Student: The target is the nucleoside diphosphate kinase regulator from Pseudomonadota, or possibly one domain of it: MRERNYPEMPEIIVSQQDQQRLTVLAMDALNRSPDVASELIAEMERARVVPTVPSSVVRMGSIVTYRADDGRERRVQLVFPGQADIGSGKISILTPIGTALIGLSEGQSIAWTARDGTERHLTVLKVEDPPEEFDDANGPSAD

The starting nanobody is: EVQLVESGGGLVQAGGSLRLSCVASGITISNDVMAWYRQPPGNERDWVATIVGPRAYVADSVKGRFTVSRDNAKNTLYLQMNSLEPEDTATYYCWDHPYKIWGQGTLVTVSS

Predicted structure:
């Protein structure tokens, strides 16, 4: 598999809570968004689970500055699907970019596949803590 | 040259069992995230099951009745369907995530 053999597959770090709830969220999305949902499940399966995620690591609610292949820097907030708002820079975890960002540390790069099948890359430049108004309680429920 | 070919569908009475096969050629599927989906007549496609490494996930509607597995030596994904109900009538599709390819589907019809 072409993408899985090159060095752009960095180790990602997540909490146990996020691994579990993002897996459930992805399962619920498999009908509508099979590509992105399957990628999120795969990322959660390979992630290193830690008790406390460092502040330099992208987590739900993080404000992330990244550089894309076009050399442009973008600043976005990673949110749950119901919280997405492109106009205010809030991107859903259930997007190709959102799924690529989760669990990355500052300085890491990852390959991701755009919706048109094109391979692209991004590099995380800066991770800021979730703002206090971020509603983490709106994540998926686990039974 | 990459293909997924489903087989094993057919007509079965309610309460019966079927095993679907999805044979991959042109790729090795041993570590791929793969899935089964189904499309009932006149309805949208529904997720059925996903396999990720050693773990399997199944939709609530088929939990306890359907099992997904993989035989790496035969490069084949399976869906074991037990206790079939008329609501399971659909065309079943195999999907490989890394290559983003679908098979052509195999029709399962469950009669009363």
């Amino acid at each position: 598999m072409r993408e899985r053999n090159y060095p752009e597959m960095p180790e990602i770090i997540v909490s146990q809570q996020d691994q579990q709830r993002l897996t459930v969220l992805a399962m619920d999305a498999l009908n509508r968004s099979p590509d992105v949902a399957s990628e999120l499940i795969a990322e959660m399966e390979r992630a290193r689970v830690v008790p406390t995620v460092p502040s330099s690591v992208v987590r739900m609610g993080s404000i992330v500055t990244y550089r894309a292949d076009d050399g442009r820097e973008r600043r976005v907030q990673l949110v749950f699907p119901g919280q997405a708002d492109i106009g205010s820079g809030k991107i859903s975890i259930l997007t190709p970019i959102g799924t690529a960002l989760i669990g990355l540390s500052e300085g890491q790069s990852i390959a991701w596949t755009a919706r048109d099948g094109t391979e692209r890359h991004l590099t995380v430049l800066k991770v800021e803590d979730p703002p206090e108004e971020f509603d983490d309680a709106n994540g998926p429920s686990a039974d | 040259e990459v293909q997924l070919v489903e087989s094993g569908g057919g007509l079965v009475q309610a309460g019966g069992s079927l095993r679907l096969s999805c044979v991959a050629s042109g790729i090795t599927i041993s570590n791929d995230v793969m899935a089964w989906y189904r499309q009932p007549p006149g309805n949208e496609r529904d997720w059925v099951a996903t396999i990720v490494g050693p773990r399997a996930y199944v939709a609530d509607s088929v939990k306890g009745r359907f099992t997904v597995s993989r035989d790496n030596a035969k490069n084949t994904l399976y869906l074991q369907m037990n206790s079939l109900e008329p609501e399971d009538t659909a065309t079943y599709y195999c999907w490989d995530h890394p290559y983003k390819i679908w098979g052509q589907g195999t029709l399962v019809t469950v009669s009363s």

Where do they meet?

Tutor: The target offers an N-terminal loop, including Arg4 and Tyr6, and a helical surface where hydrophobic Met27, Leu30 and Ile41 lie alongside acidic Asp35, Glu39 and Glu45. The binder's CDR2, CDR3 and framework cover the helices, while Asp32 in its CDR1 pairs with target Arg4. Numbering is sequential along each chain, not an antibody scheme. Every structure and outcome here is computed rather than measured.

Student: With that design as our template, what does G53R in CDR2 do?

Tutor: Predicted affinity increases, and this candidate becomes the template. Gly53 has no stable contact, and arginine only grazes target Tyr6. Framework Asp46 gains a hydrogen bond to target Asn31, so the benefit may be indirect.

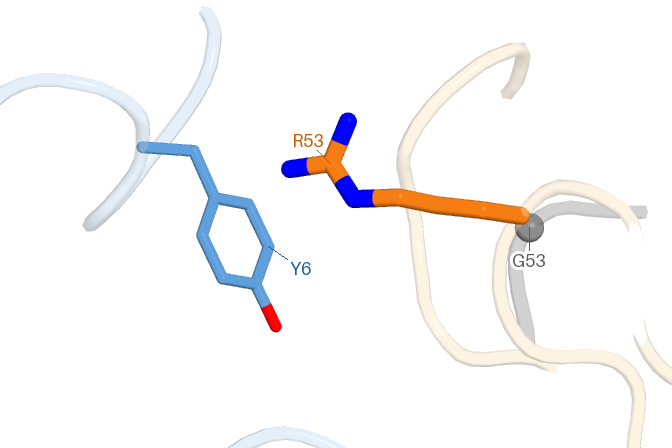
G53R beside target Tyr6, with the old residue in gray, the new in orange and the target's in blue. Dashes in these pictures mark polar contacts in a single prediction; the description keeps to bonds found in a majority of the models.

Student: What about N31G in CDR1?

Tutor: The score is essentially unchanged, so the template stays. Asparagine and glycine both just brush target Tyr6, suggesting that the amide contributes little.

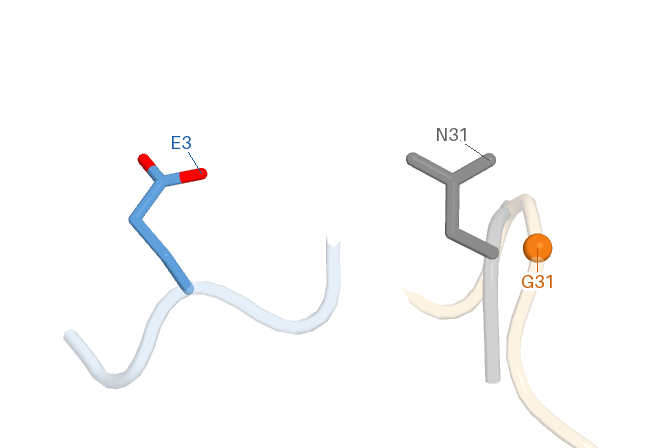
N31G with target Glu3.

Student: And G26L with S30R, in the same loop?

Tutor: Predicted affinity holds level, and neither is kept. Gly26 skims target Met1, and leucine skims Met1 and Arg2. Ser30 has no lasting partner, while arginine only just reaches target Glu3. Neither larger side chain finds firm packing.

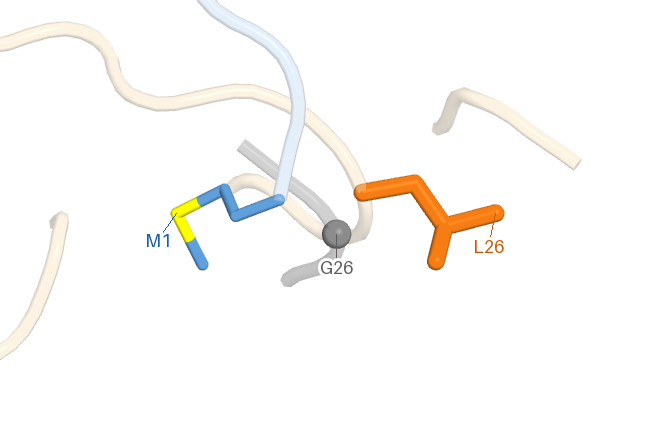
G26L with target Met1.

Student: How does N31R fare with Y99D in CDR3?

Tutor: The pair is expected to enhance affinity, and both enter the template. Where Asn31 brushes target Tyr6, Arg31 packs against it and makes a backbone hydrogen bond. Asp99 trades tyrosine's faint contact with target Arg2 for a salt bridge to Arg4, a natural match for a basic loop. Binder Ile27 and Asp32 also gain packing against target Arg4, and binder Val33 against target Ser38. Neither substitution can be credited alone.

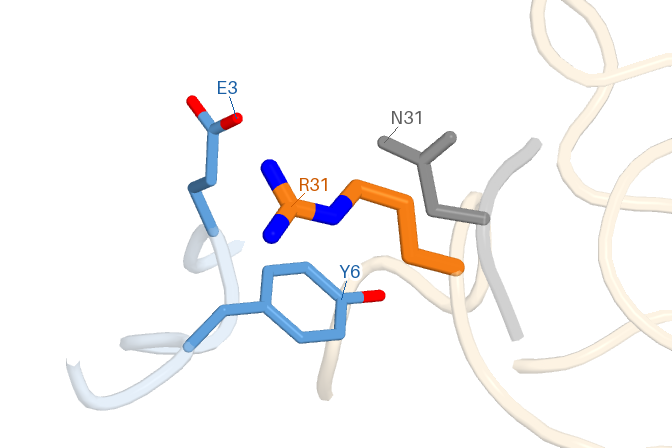
N31R with target Glu3 and Tyr6.

Student: What if Y57F removes a hydroxyl from CDR2?

Tutor: It is computed to be neutral, so the template keeps tyrosine. Either ring rests against target Thr23, Met27 and Ile41. The hydrogen bond to target Glu45 disappears, while binder Thr28 gains one to the backbone of target Arg4.

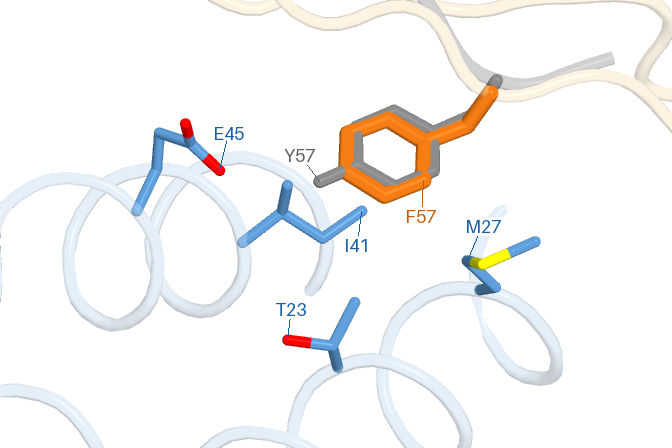
Y57F with target Thr23, Met27, Ile41 and Glu45.

Student: Suppose Y57F comes with its neighbors P54E and A56G.

Tutor: That candidate is superior by the score, and all three carry forward. Phe57 again keeps the ring's packing without the hydrogen bond. Positions 54 and 56 have no stable target contact before or after, so the contacts don't explain the gain. Removing proline and adding glycine might let CDR2 settle differently.

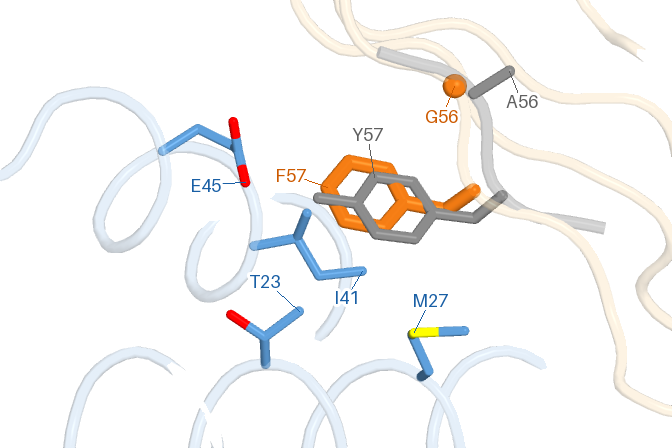
Y57F and A56G with target Thr23, Met27, Ile41 and Glu45.

Student: What do I27Y and R31Y do in CDR1?

Tutor: Predicted affinity decreases sharply, and the template stands. Ile27 packs against target Arg2 and Arg4, whereas Tyr27 merely grazes Met1 and Arg2. Tyr31 swaps arginine's packing and backbone hydrogen bond with target Tyr6 for glancing contacts with Arg4 and Tyr6. Binder Asp32 also loses its backbone bond to target Tyr6, and binder Asp96 its salt bridge to target Arg4. One or both rings may fit this loop poorly.

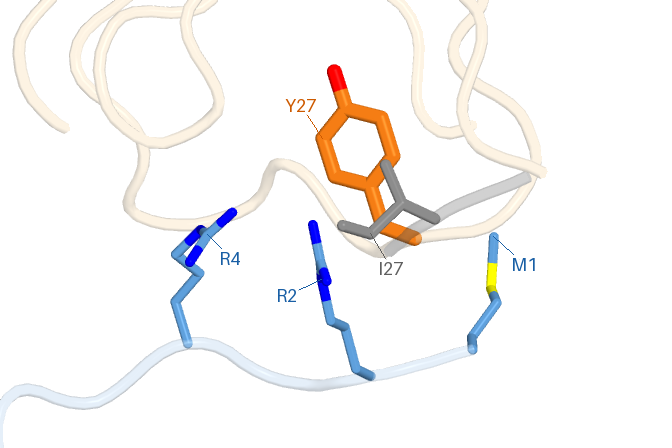
I27Y with target Met1, Arg2 and Arg4.

Student: How about S30F in CDR1, with T50I and V58F in CDR2?

Tutor: The combination is computed to be favorable and becomes the template. Thr50 hardly reaches target Leu30, but isoleucine nestles against Leu30, Ser38 and Ile41. Phe30, like serine, only brushes target Tyr6, and Phe58 loses valine's slight contact with target Met27. Binder Trp47 gains a hydrogen bond to that methionine's backbone. Binder His97 gains hydrogen bonds to target Ser38 and the Asp35 backbone, giving up Ser38 packing and a bond to Glu39. Better hydrophobic packing at position 50 is a plausible cause, though it isn't isolated.

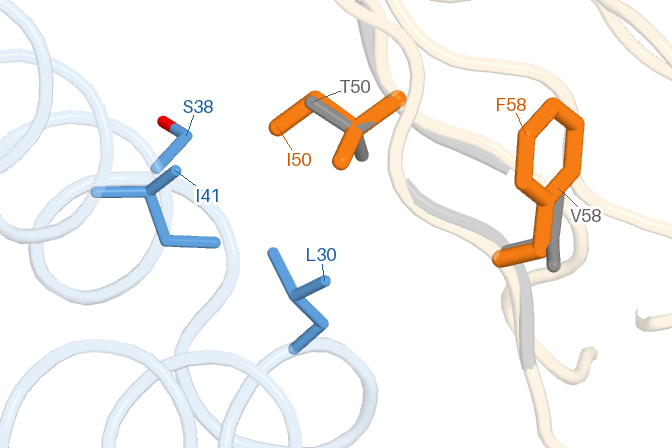
T50I and V58F with target Leu30, Ser38 and Ile41.

Student: What follows from I27V and D32R?

Tutor: They are expected to reduce affinity and are dropped. Neither new residue holds a contact. Ile27's packing goes, as do Asp32's salt bridge to target Arg4 and hydrogen bonds to Tyr6. Binder Gly26 and Thr28 also lose their backbone pairing with target Arg2. A positive charge facing Arg4 may repel the loop, although the shorter valine could contribute.

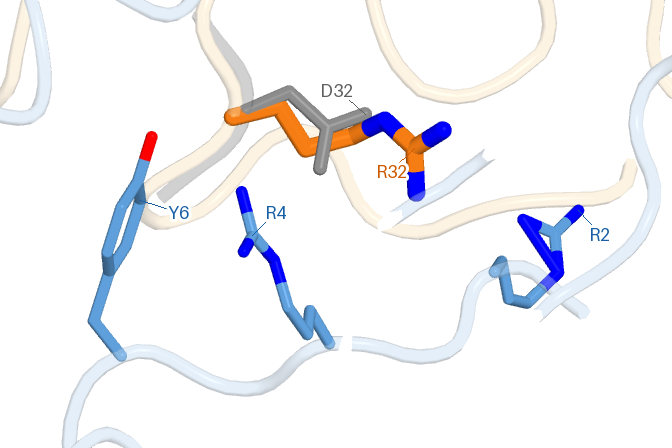
D32R with target Arg2, Arg4 and Tyr6.

Student: And I50T, with P98R and D99Y in CDR3?

Tutor: This candidate is far inferior by the score, so the template is unchanged. Thr50 retains only a light touch on target Leu30. Pro98's packing and Asp99's salt bridge with target Arg4 vanish unreplaced, and binder Gly26 and Ile27 lose loop contacts too. Weakening both parts of the site at once may explain the size of the drop.

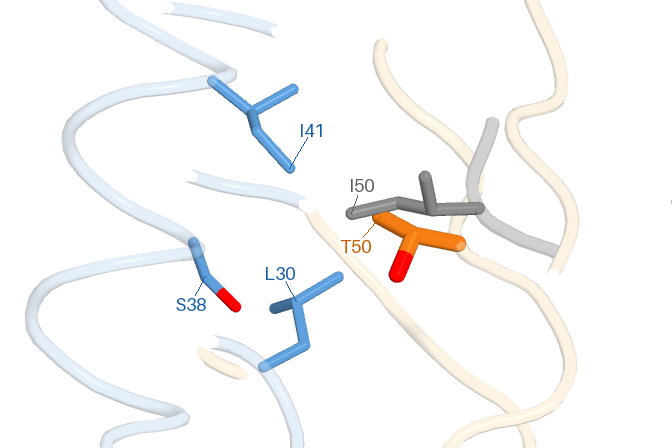
I50T with target Leu30, Ser38 and Ile41.

Student: What happens with R55Y in CDR2, plus W95N and P98W in CDR3?

Tutor: The set is computed to be strongly unfavorable and is not adopted. In the template, Arg55 forms a salt bridge with target Glu45, Trp95 lies against target Pro34, Asp35 and Ser38, and Pro98 meets target Arg4. The candidate cannot be placed reliably on the target, so its contacts are unknown. Losing tryptophan's broad surface is one possible cause.

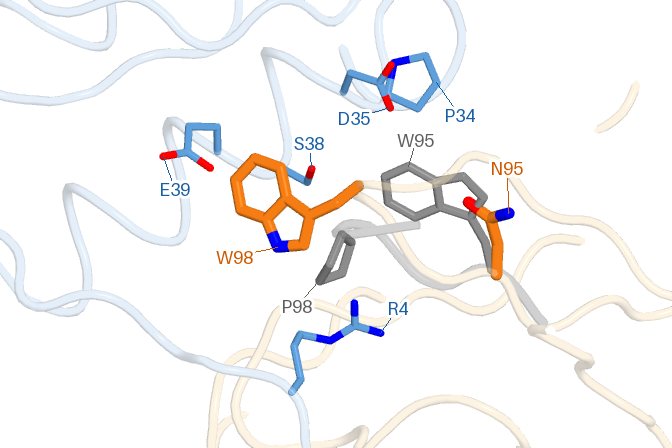
P98W and W95N, laid onto the template's pose, with target Arg4, Pro34, Asp35, Ser38 and Glu39.

Student: Back in CDR1, what about T28E and D32S?

Tutor: Predicted affinity decreases, and neither is retained. Thr28 packs against target Met1 and Glu3 and hydrogen-bonds to the backbone of Arg2 and Arg4, while Asp32 holds target Arg4 and Tyr6. Glu28 and Ser32 keep none of this, and binder Gly26 and Ile27 lose their loop contacts as well. An acid's placement seems to matter, since the net charge is unchanged.

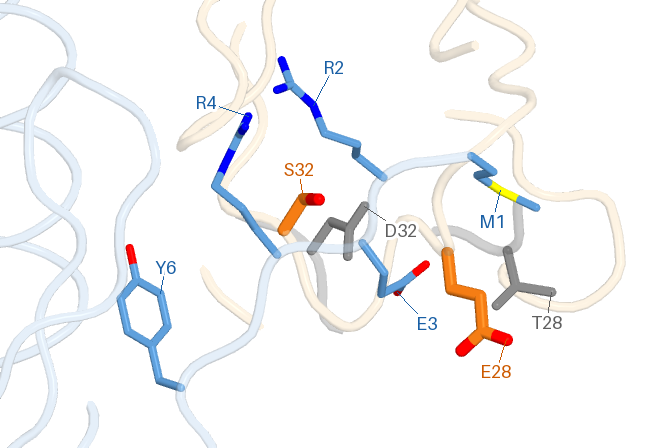
T28E and D32S with target Met1, Arg2, Glu3, Arg4 and Tyr6.

Student: And D32Y by itself?

Tutor: It is inferior by the score, so Asp32 stays. Tyrosine packs against target Tyr6 and Ala42 but gives up the salt bridge and hydrogen bonds. Binder Gly26, Ile27 and Thr28 also lose contacts with target Arg2. This single substitution suggests that Asp32 helps hold the target loop along CDR1.

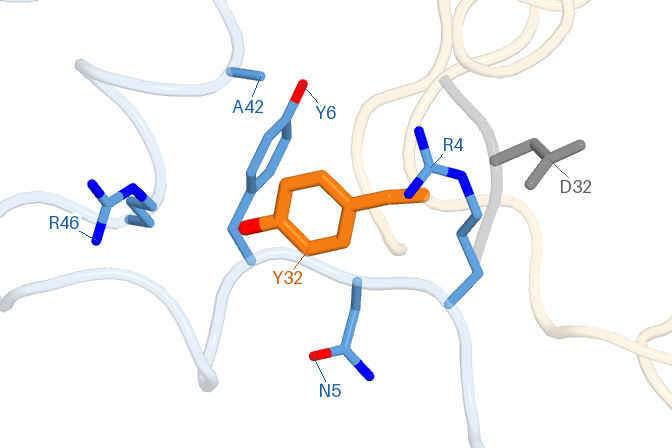
D32Y with target Arg4, Asn5, Tyr6, Ala42 and Arg46.

Student: What does R55W do?

Tutor: Predicted affinity is about the same, and the template keeps arginine. Tryptophan still packs against target Glu45, with a hydrogen bond replacing the salt bridge. A positive charge appears dispensable here.

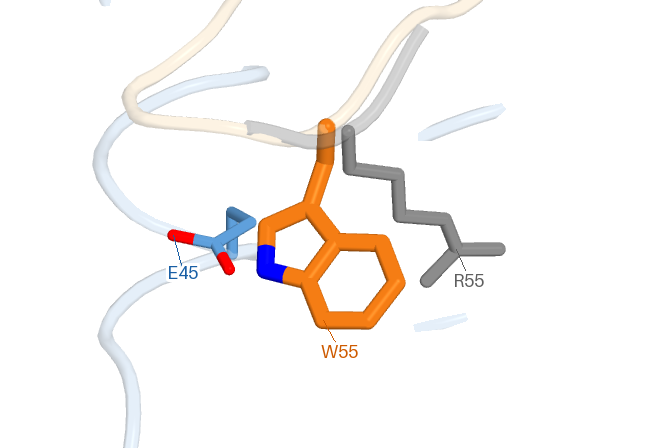
R55W with target Glu45.

Student: And reverting with F30S and F57Y?

Tutor: The candidate is comparable by the score, leaving the template in place. Either residue 30 only skims target Tyr6. Tyr57 keeps the ring's packing and regains its hydrogen bond to target Glu45, without evident benefit. This hints that the two phenylalanines matter less than the substitutions they arrive with.

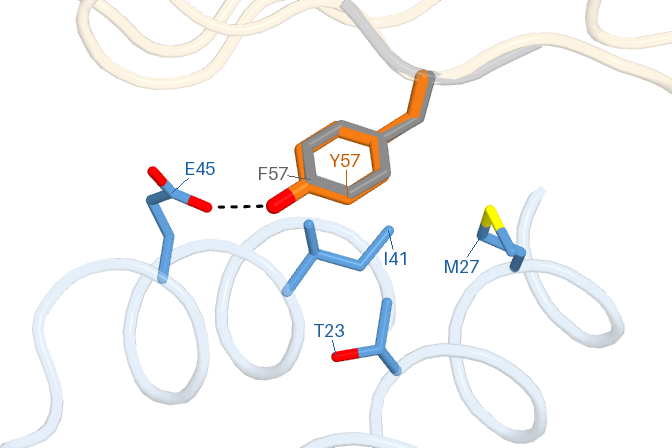
F57Y with target Thr23, Met27, Ile41 and Glu45.

Student: Which design is best overall?

Tutor: The template carrying S30F, N31R, T50I, G53R, P54E, A56G, Y57F, V58F and Y99D. It is far superior to the start by the score, and its interface is predicted with confidence: EVQLVESGGGLVQAGGSLRLSCVASGITIFRDVMAWYRQPPGNERDWVAIIVRERGFFADSVKGRFTVSRDNAKNTLYLQMNSLEPEDTATYYCWDHPDKIWGQGTLVTVSS

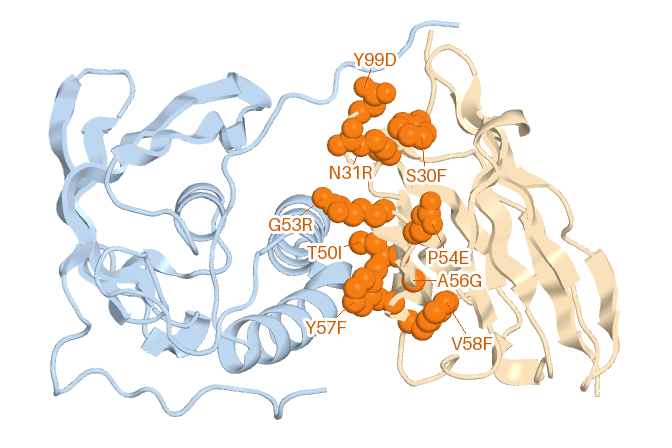
The final complex, with the target pale blue, the binder pale orange and side chains that differ from the start as orange spheres.

Student: So what does this target want from a binder?

Tutor: The predictions favor acids at binder positions 32, 96 and 99 around target Arg4, with the clearest evidence for Asp32. They also favor CDR1 lying along the target loop, with backbone hydrogen bonds from binder Gly26, Thr28 and Arg31, and packing from Ile27, helped by Pro98 in CDR3.

Against the helices, they favor hydrophobic Ile50, either phenylalanine or tyrosine at 57, and a residue at 55 that can donate a hydrogen bond to target Glu45. Binder Trp95 and His97 cover target Asp35 and Ser38, while framework Tyr37 and Trp47 meet target Leu30.

They argue against replacing Asp32, putting tyrosines at both 27 and 31, or removing CDR2 and CDR3 contacts together.